Side-chain replacements in a minibinder against a Luteimonas GntR-type protein

The target is an HTH gntR-type domain-containing protein from unclassified Luteimonas.

Target sequence: MNADSKRIYMHRTLKRALRAGRYAPGEHLDVAALADEYGVSGVPIRAALQRLLGEGLIEDHHREGMHVPLPDESELRQHYEWMQRLTMMACDMPVRPAAPASSTPAPDSTNTATQTWALFDSIAEAIDLKDMRAAIRLANDRLAPIRHAKLDLLPNAEADLAELCRLWQQRDLASLKAELHVYFERRKVLASRIVTTLRARRTQR

Starting binder: MKLSKDEIEELVLIAMTLYDDGGDKEVLEAILRILAKNLSDEEFFKALKEVFWLAPKSEIERKVREFKGR

Predicted structure:
């Protein structure tokens, strides 16, 4: 694989790793450690991290290096508000017809966060408006590490997801819109507890 | 025609890109057919796992059989 392809591959691989919760909110993304983990030099790692920074998926803490974002309470509430507005607006748009089987994430009860990401990505893919699709995908990617880190704070997360998935599969967009409103209101109410817990876990690591 | 290791790796990267970006599904499927012809069952399983990174092992195994004509 040539140098340009290695940079593209590492960018996609690290982005998928963020989506999967491999790195926790606030975690340092150390170039040497990542190079060792993936069996590559630091060059493609640094290039991938710069691209992720430009996309808004990681933060530059200067002397402390690149980090997975750990929002404060206000920022997290804003991320939930934005995703809520985007996904509810998507319910008012023309959507591509459901593809059989390929639009349903694989079941994995230990990965409700990954399945949540997959649901919102499938909604984004169904929208025939490029800028809205891109906005939903970015908002979804920003929330993914948070979803993995806070799974134990939301005891109804599996039931919430199952209902959203059912409504989406049926293309019951009016009910889905109402359920998305409730879904994100719950998360906004919990934003303070989520941030407090994530900061406490970062300190104890 | 036999594909080199580098050509196989580039095809896997293109397939990953099409999958991640919601690209043309017919083009993705065509690439997977080329990979199936050029890779062993074990190599093709690994390639499919890189492309369909969310799919469970059983779905990947089913895709190996499908693209290998079994």
């Amino acid at each position: 694989m040539n140098a340009d392809s290695k940079r593209i591959y590492m960018h996609r691989t690290l982005k998928r790793a963020l989506r999967a919760g491999r790195y926790a909110p606030g975690e340092h993304l150390d170039v040497a450690a990542l190079a060792d983990e993936y069996g590559v030099s630091g060059v493609p790692i640094r290039a991938a991290l710069q691209r992720l920074l430009g996309e808004g998926l990681i933060e530059d803490h200067h002397r402390e290096g690149m980090h997975v974002p750990l929002p404060d309470e206000s920022e997290l509430r804003q991320h939930y508000e934005w995703m809520q507005r985007l996904t509810m607006m998507a319910c008012d748009m023309p959507v591509r017809p459901a593809a059989p089987a390929s639009s349903t994430p694989a079941p994995d009860s230990t990965n409700t966060a990954t399945q949540t990401w997959a649901l919102f990505d499938s909604i984004a893919e169904a929208i025939d408006l490029k800028d809205m699709r891109a906005a939903i995908r970015l908002a979804n990617d920003r929330l993914a590490p948070i979803r993995h880190a806070k799974l134990d704070l939301l005891p109804n997360a599996e039931a919430d997801l199952a209902e959203l998935c059912r409504l989406w599969q049926q293309r019951d967009l009016a009910s889905l819109k109402a359920e998305l409103h409730v879904y994100f209101e719950r998360r906004k109410v919990l934003a303070s507890r989520i941030v407090t817990t994530l900061r406490a876990r970062r300190t104890q690591r | 025609m036999k594909l080199s290791k580098d050509e196989i790796e580039e095809l896997v990267l293109i397939a990953m890109t099409l999958y991640d970006d919601g690209g043309d599904k017919e083009v993705l499927e065509a690439i997977l057919r080329i990979l199936a012809k050029n890779l062993s069952d074990e190599e093709f399983f690994k390639a499919l796992k890189e492309v369909f990174w969310l799919a469970p092992k059983s779905e990947i195994e089913r895709k190996v059989r499908e693209f290998k004509g079994r």

Nothing here is measured in a lab: all structures and outcomes are computed predictions.

In the first step, p.Glu59Asn is predicted to leave affinity about unchanged. The binder's Glu59, in helix 4, has no steady target contact. Asn gains a hydrogen bond to the backbone of target Ala106, apparently of little value. The starting design remains the reference, the best design so far and the basis for the next step.

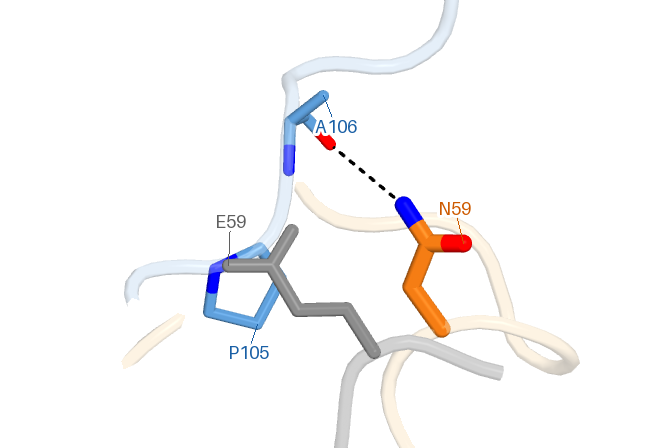
The p.Glu59Asn site with target Pro105 and Ala106, showing the old side chain in gray, the new in orange and target residues in blue. Throughout, dashed lines are the polar contacts of just the one model drawn; some don't hold up in repeat predictions, and the text doesn't count them.

What p.Asp20Trp/p.Glu50Leu/p.Leu54Asp does is sharply reduce predicted binding, leaving no reliable pose. In the reference, binder Asp20 forms salt bridges with target Arg12 and Arg16, Glu50 hydrogen-bonds to target Tyr9, and Leu54 rests against target Thr114 and Trp117. The replacements remove two carboxylates from polar partners and put one beside an aromatic ring. Any could be responsible, and all are dropped.

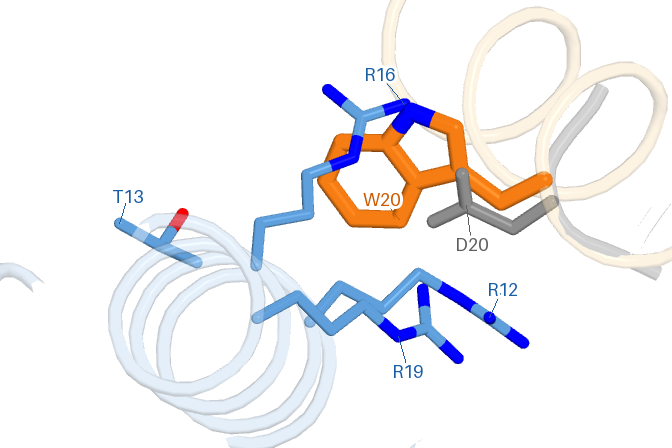
The p.Asp20Trp replacement overlaid on the reference pose, with target Arg12, Thr13, Arg16 and Arg19.

With p.Thr17Met, predicted binding is roughly level with the reference. Thr17, in binder helix 1, touches and hydrogen-bonds to target Arg12. Met gives up the bond but reaches target Ile8 as well, so the loss and gain may cancel. Thr stays.

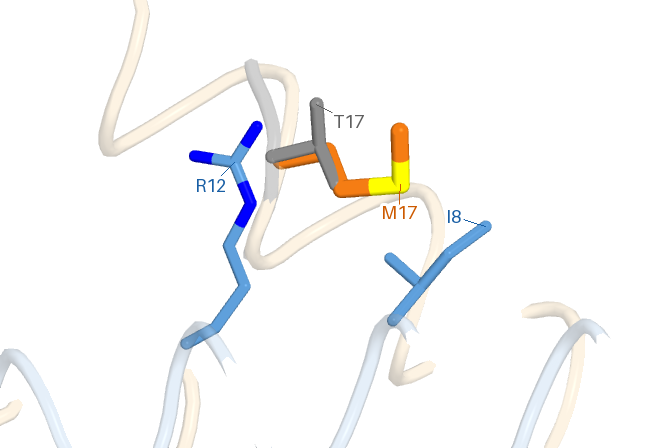
The p.Thr17Met site with target Ile8 and Arg12.

Here is what p.Glu50His/p.Val51Leu/p.Leu54Phe does: it greatly raises predicted affinity. At binder position 50, in helix 3, His still lies against target Tyr9 and adds contact and a hydrogen bond with target Thr13. Positions 50 and 51 both keep their backbone hydrogen bonds to target Arg16. In the following loop, Phe54 covers target Trp117 and Ala118, where Leu covered Thr114 and Trp117.

Elsewhere, binder Met16 gains target Arg12 and Arg16, and binder Trp53 gains target Ala20, while binder Glu9 loses a hydrogen bond to target Met1. An aromatic ring plausibly suits the Trp117 surface, but this step cannot apportion the credit. All three replacements enter the reference.

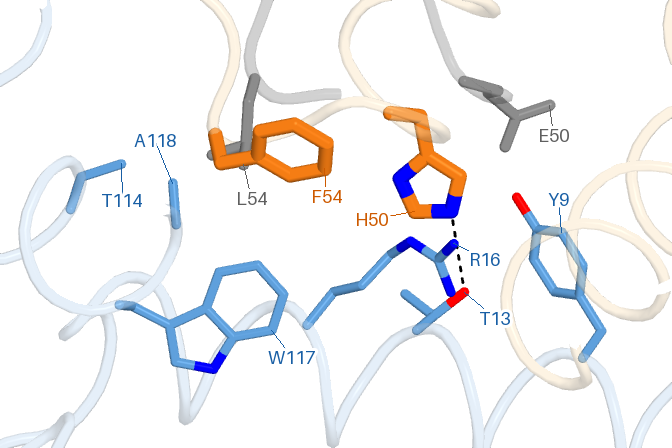
The p.Leu54Phe and p.Glu50His sites with target Tyr9, Thr13, Arg16, Thr114, Trp117 and Ala118.

The p.Leu13Met/p.Asp21Tyr/p.Ala55Ser variant is predicted to bind far more weakly and has no dependable pose. In the reference, binder Leu13 nestles among target Ser5, Ile8 and Tyr9, Asp21 pairs with target Arg12, and Ala55 only grazes target Thr110. Losing the salt bridge or disturbing the leucine's fit could explain the result. None is kept.

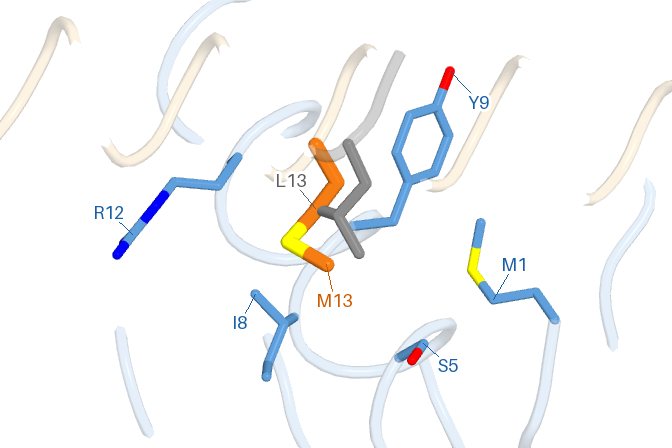
The p.Leu13Met site with target Met1, Ser5, Ile8, Tyr9 and Arg12.

What p.Asp20Gln does is cut predicted binding steeply, with no convincing complex remaining. This replacement is isolated, so it tells us more. Gln can hydrogen-bond, but it is longer than Asp and lacks the charge that holds target Arg12 and Arg16. Polarity alone appears insufficient, and the binder retains Asp20.

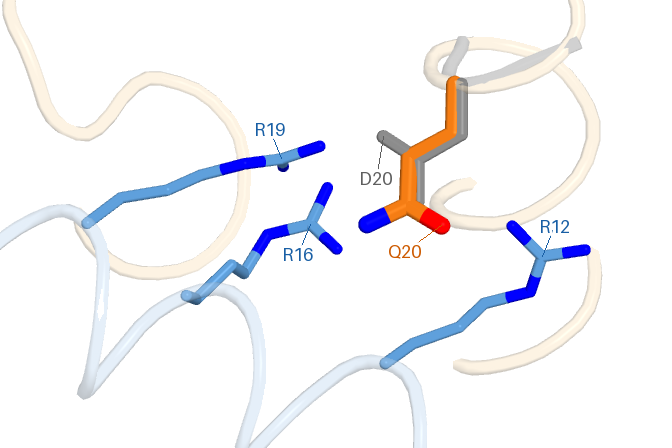
The p.Asp20Gln replacement overlaid on the reference pose, with target Arg12, Arg16 and Arg19.

With p.Leu13Phe/p.Thr17Glu/p.Leu51Phe, predicted binding falls far below the reference and the pose becomes uncertain. Phe may crowd the leucine's place among target Ser5, Ile8 and Tyr9. Glu17 could in principle pair with target Arg12, but it adds charge near the binder's own Asp20 and Asp21. Leu51 binds target Arg16 through its backbone, so any effect of Phe there may be indirect. The set is discarded.

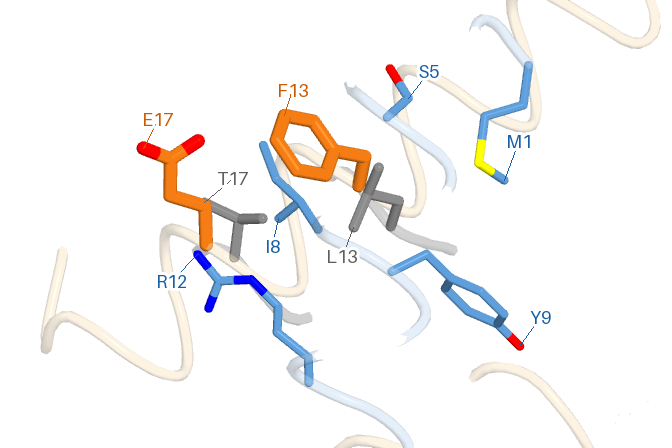
The p.Leu13Phe and p.Thr17Glu sites with target Met1, Ser5, Ile8, Tyr9 and Arg12.

Here is what p.Thr17Glu/p.Phe54Leu/p.Pro56Tyr does: it lowers predicted affinity greatly, and no trustworthy pose emerges. Glu again replaces the binder threonine beside target Arg12, the ring against target Trp117 and Ala118 goes, and the loop loses the proline touching target Asp108. Leu54 is compatible with a pose in the starting design, so that reversion alone seems an unlikely explanation. The reference stands.

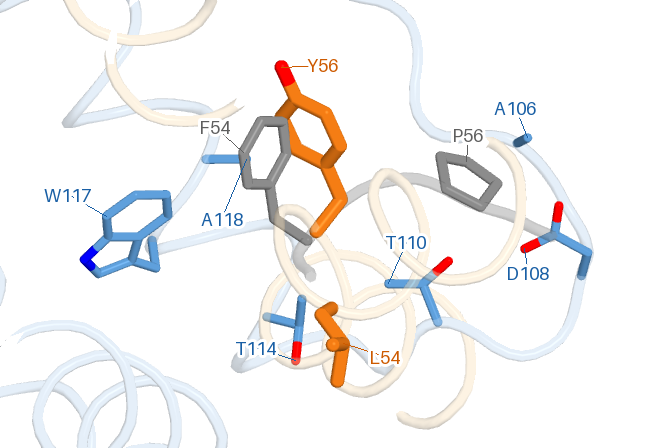
The p.Phe54Leu and p.Pro56Tyr replacements overlaid on the reference pose, with target Ala106, Asp108, Thr110, Thr114, Trp117 and Ala118.

For the complex, p.Leu13Tyr/p.Met16Lys/p.Asp20Glu is predicted to be strongly affinity-reducing, with no settled pose. Binder Met16 lies against target Tyr9, Arg12 and Arg16, so Lys brings positive charge toward two arginines. Tyr enlarges the side chain facing target Ile8, and Glu preserves the charge of Asp20 but changes its reach. These possible causes cannot be separated, and none carries forward.

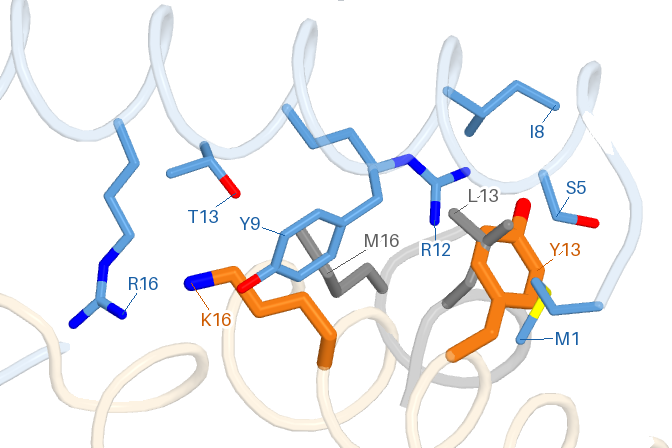
The p.Leu13Tyr and p.Met16Lys sites with target Met1, Ser5, Ile8, Tyr9, Arg12, Thr13 and Arg16.

What p.Glu10Leu/p.Asp20Trp/p.Pro56Ser does is weaken predicted binding severely, leaving the placement unresolved. Leu cannot make the hydrogen bond from binder Glu10 to target Ser5, and Ser loosens the loop beside target Asp108. Given the Gln result, losing the Asp20 salt bridges could be enough by itself. The reference is unchanged.

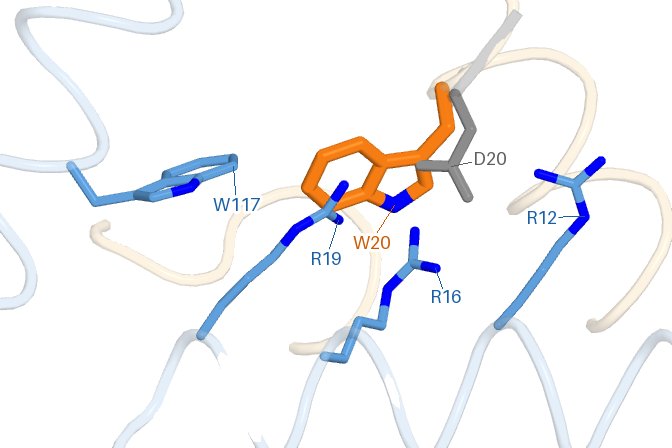
The p.Asp20Trp replacement overlaid on the reference pose, with target Arg12, Arg16, Arg19 and Trp117.

With p.Thr17Ile, predicted binding rises above the reference. Ile trades the hydrogen bond to target Arg12 for nonpolar contact with Ile8, while still touching Arg12. Binder Glu9 now meets target Met1, and binder residues 56 to 58 lose their contacts with target Asp108. Met reaches the same partners as Ile without a gain, so the compact, branched shape may matter, although Met is tested in an earlier background. Ile17 joins the reference.

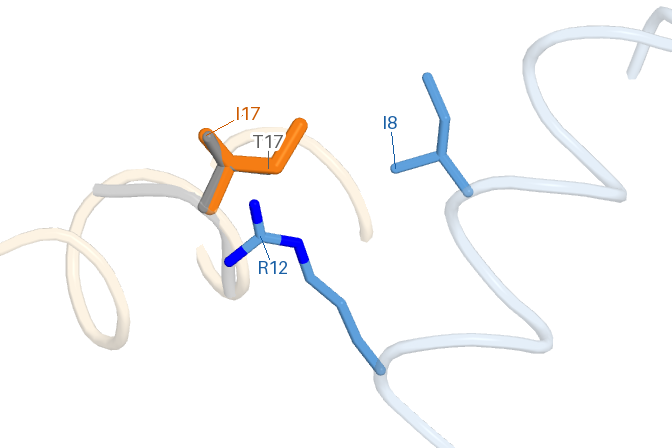
The p.Thr17Ile site with target Ile8 and Arg12.

Here is what p.Glu59Asn does in this newer background: it keeps predicted affinity about the same. Both side chains merely brush target Pro105, suggesting a peripheral position. Glu stays in the reference.

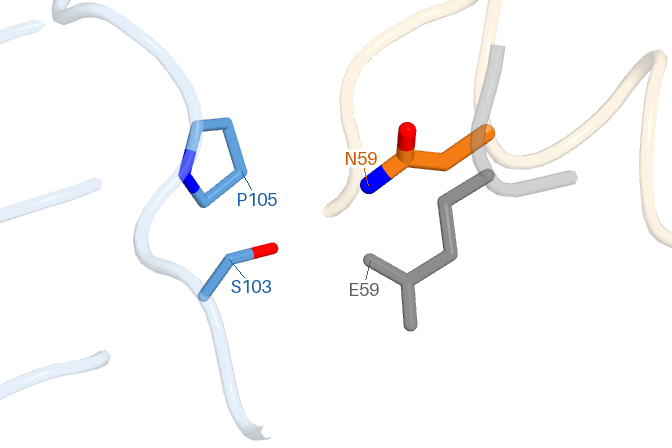
The p.Glu59Asn site with target Ser103 and Pro105.

The p.Val12Phe/p.Asn38Gln/p.Glu59Asn variant is predicted to enhance affinity. Binder Val12, in helix 1, has no steady contact, whereas Phe reaches target Tyr9. Neither Gln38, in helix 2, nor Asn59 holds a lasting contact, and binder Pro56 regains target Asp108. The new aromatic pairing is a plausible contributor, though no variant isolates it. All three replacements are carried forward.

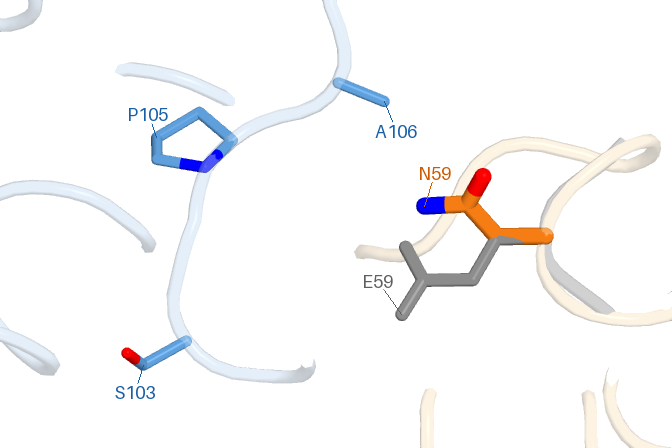
The p.Glu59Asn site with target Ser103, Pro105 and Ala106.

What p.Phe12Trp does is reduce predicted binding. The larger ring only skims target Tyr9, and binder Met16 and Leu51 lose their contact and backbone hydrogen bond, respectively, with target Arg16. New contacts from binder His50 to target Arg16 and from Asn59 to target Ala106 apparently do not compensate. Trp may fit poorly enough to shift its neighbors, and Phe12 stays.

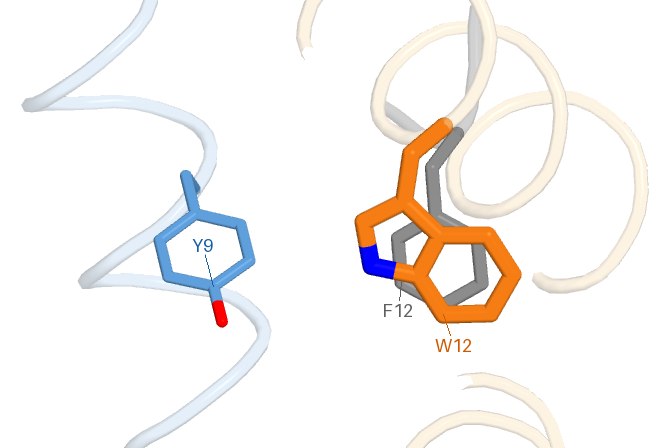
The p.Phe12Trp site with target Tyr9.

With p.His50Ser, predicted binding drops below the reference. Ser preserves the backbone hydrogen bond to target Arg16 but neither touches nor hydrogen-bonds to target Thr13. It is probably too short, which suggests that the histidine side chain itself contributes. His50 is retained.

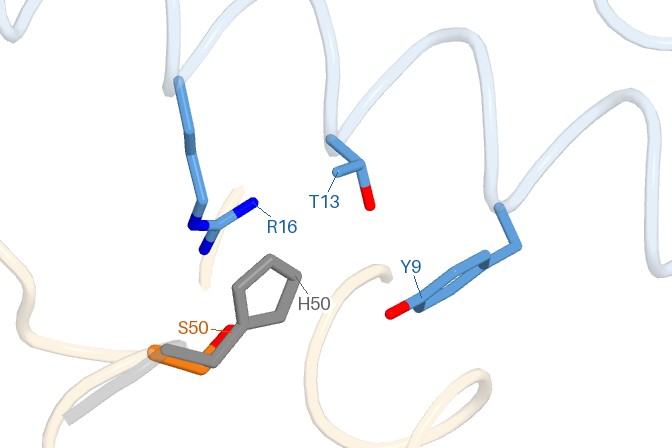
The p.His50Ser site with target Tyr9, Thr13 and Arg16.

Here is what p.Glu9Tyr/p.Asp20Tyr/p.His50Arg does: it sharply lowers predicted affinity and leaves no credible pose. It changes the binder residue touching target Met1, removes the acid between target Arg12 and Arg16, and replaces the partner of target Thr13 with a positive side chain near Arg16. The last two positions have each proved sensitive alone. The variant is set aside.

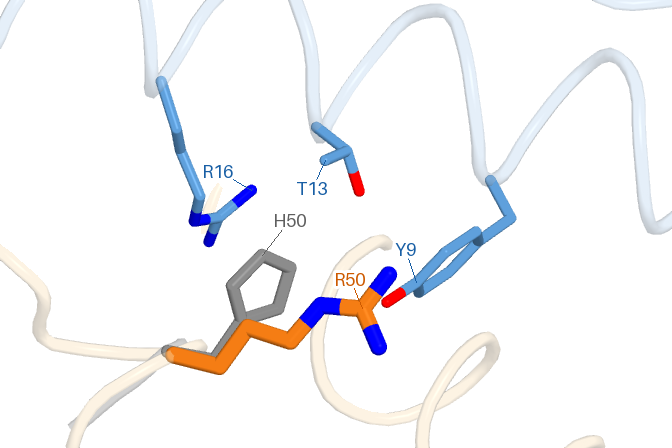
The p.His50Arg replacement overlaid on the reference pose, with target Tyr9, Thr13 and Arg16.

The best design overall carries p.Val12Phe/p.Thr17Ile/p.Asn38Gln/p.Glu50His/p.Val51Leu/p.Leu54Phe/p.Glu59Asn. It is predicted to bind far better than the start, with a confidently modelled interface.

Final binder: MKLSKDEIEELFLIAMILYDDGGDKEVLEAILRILAKQLSDEEFFKALKHLFWFAPKSNIERKVREFKGR

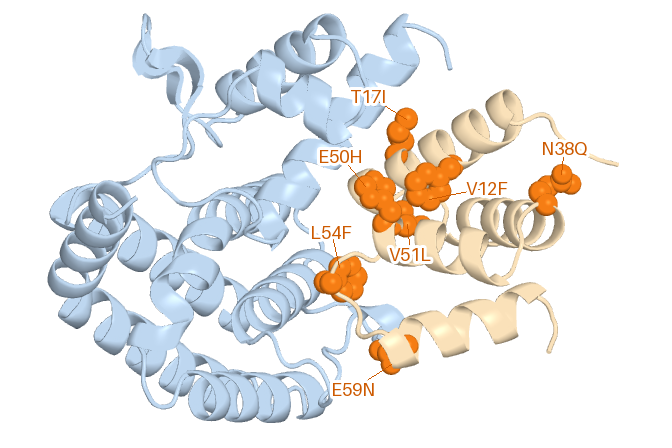
The whole final complex, with the target in pale blue, the binder in pale orange and side chains that differ from the start as orange spheres.

The predictions favor a binder that meets target Arg12 and Arg16 with acids: Asp20 bridging both, and Asp21 supporting it at Arg12. Alongside these, they favor nonpolar side chains of fitting size around target Ile8 and Tyr9, namely Phe12, Leu13, Met16 and Ile17. At binder position 50 they favor His, which reaches target Thr13, while the backbone of positions 50 and 51 holds Arg16.

In the binder's loop, the favored design places Trp53 and Phe54 against target Trp117, with Trp53 also spanning Arg16, Arg19, Ala20 and Thr114. Trp53 is never varied, and Phe54 is never tested alone. Contacts at the edges, such as binder Glu10 with target Ser5 and binder Lys25 with target Glu125, are of uncertain weight, and Glu and Asn serve about equally at position 59.

The clearest things to avoid, by these predictions, are removing the charge of Asp20, enlarging Phe12 to Trp and shortening His50 to Ser. Replacing Leu13, or introducing Lys16 or Glu17, also looks risky, though that evidence comes only from combined replacements.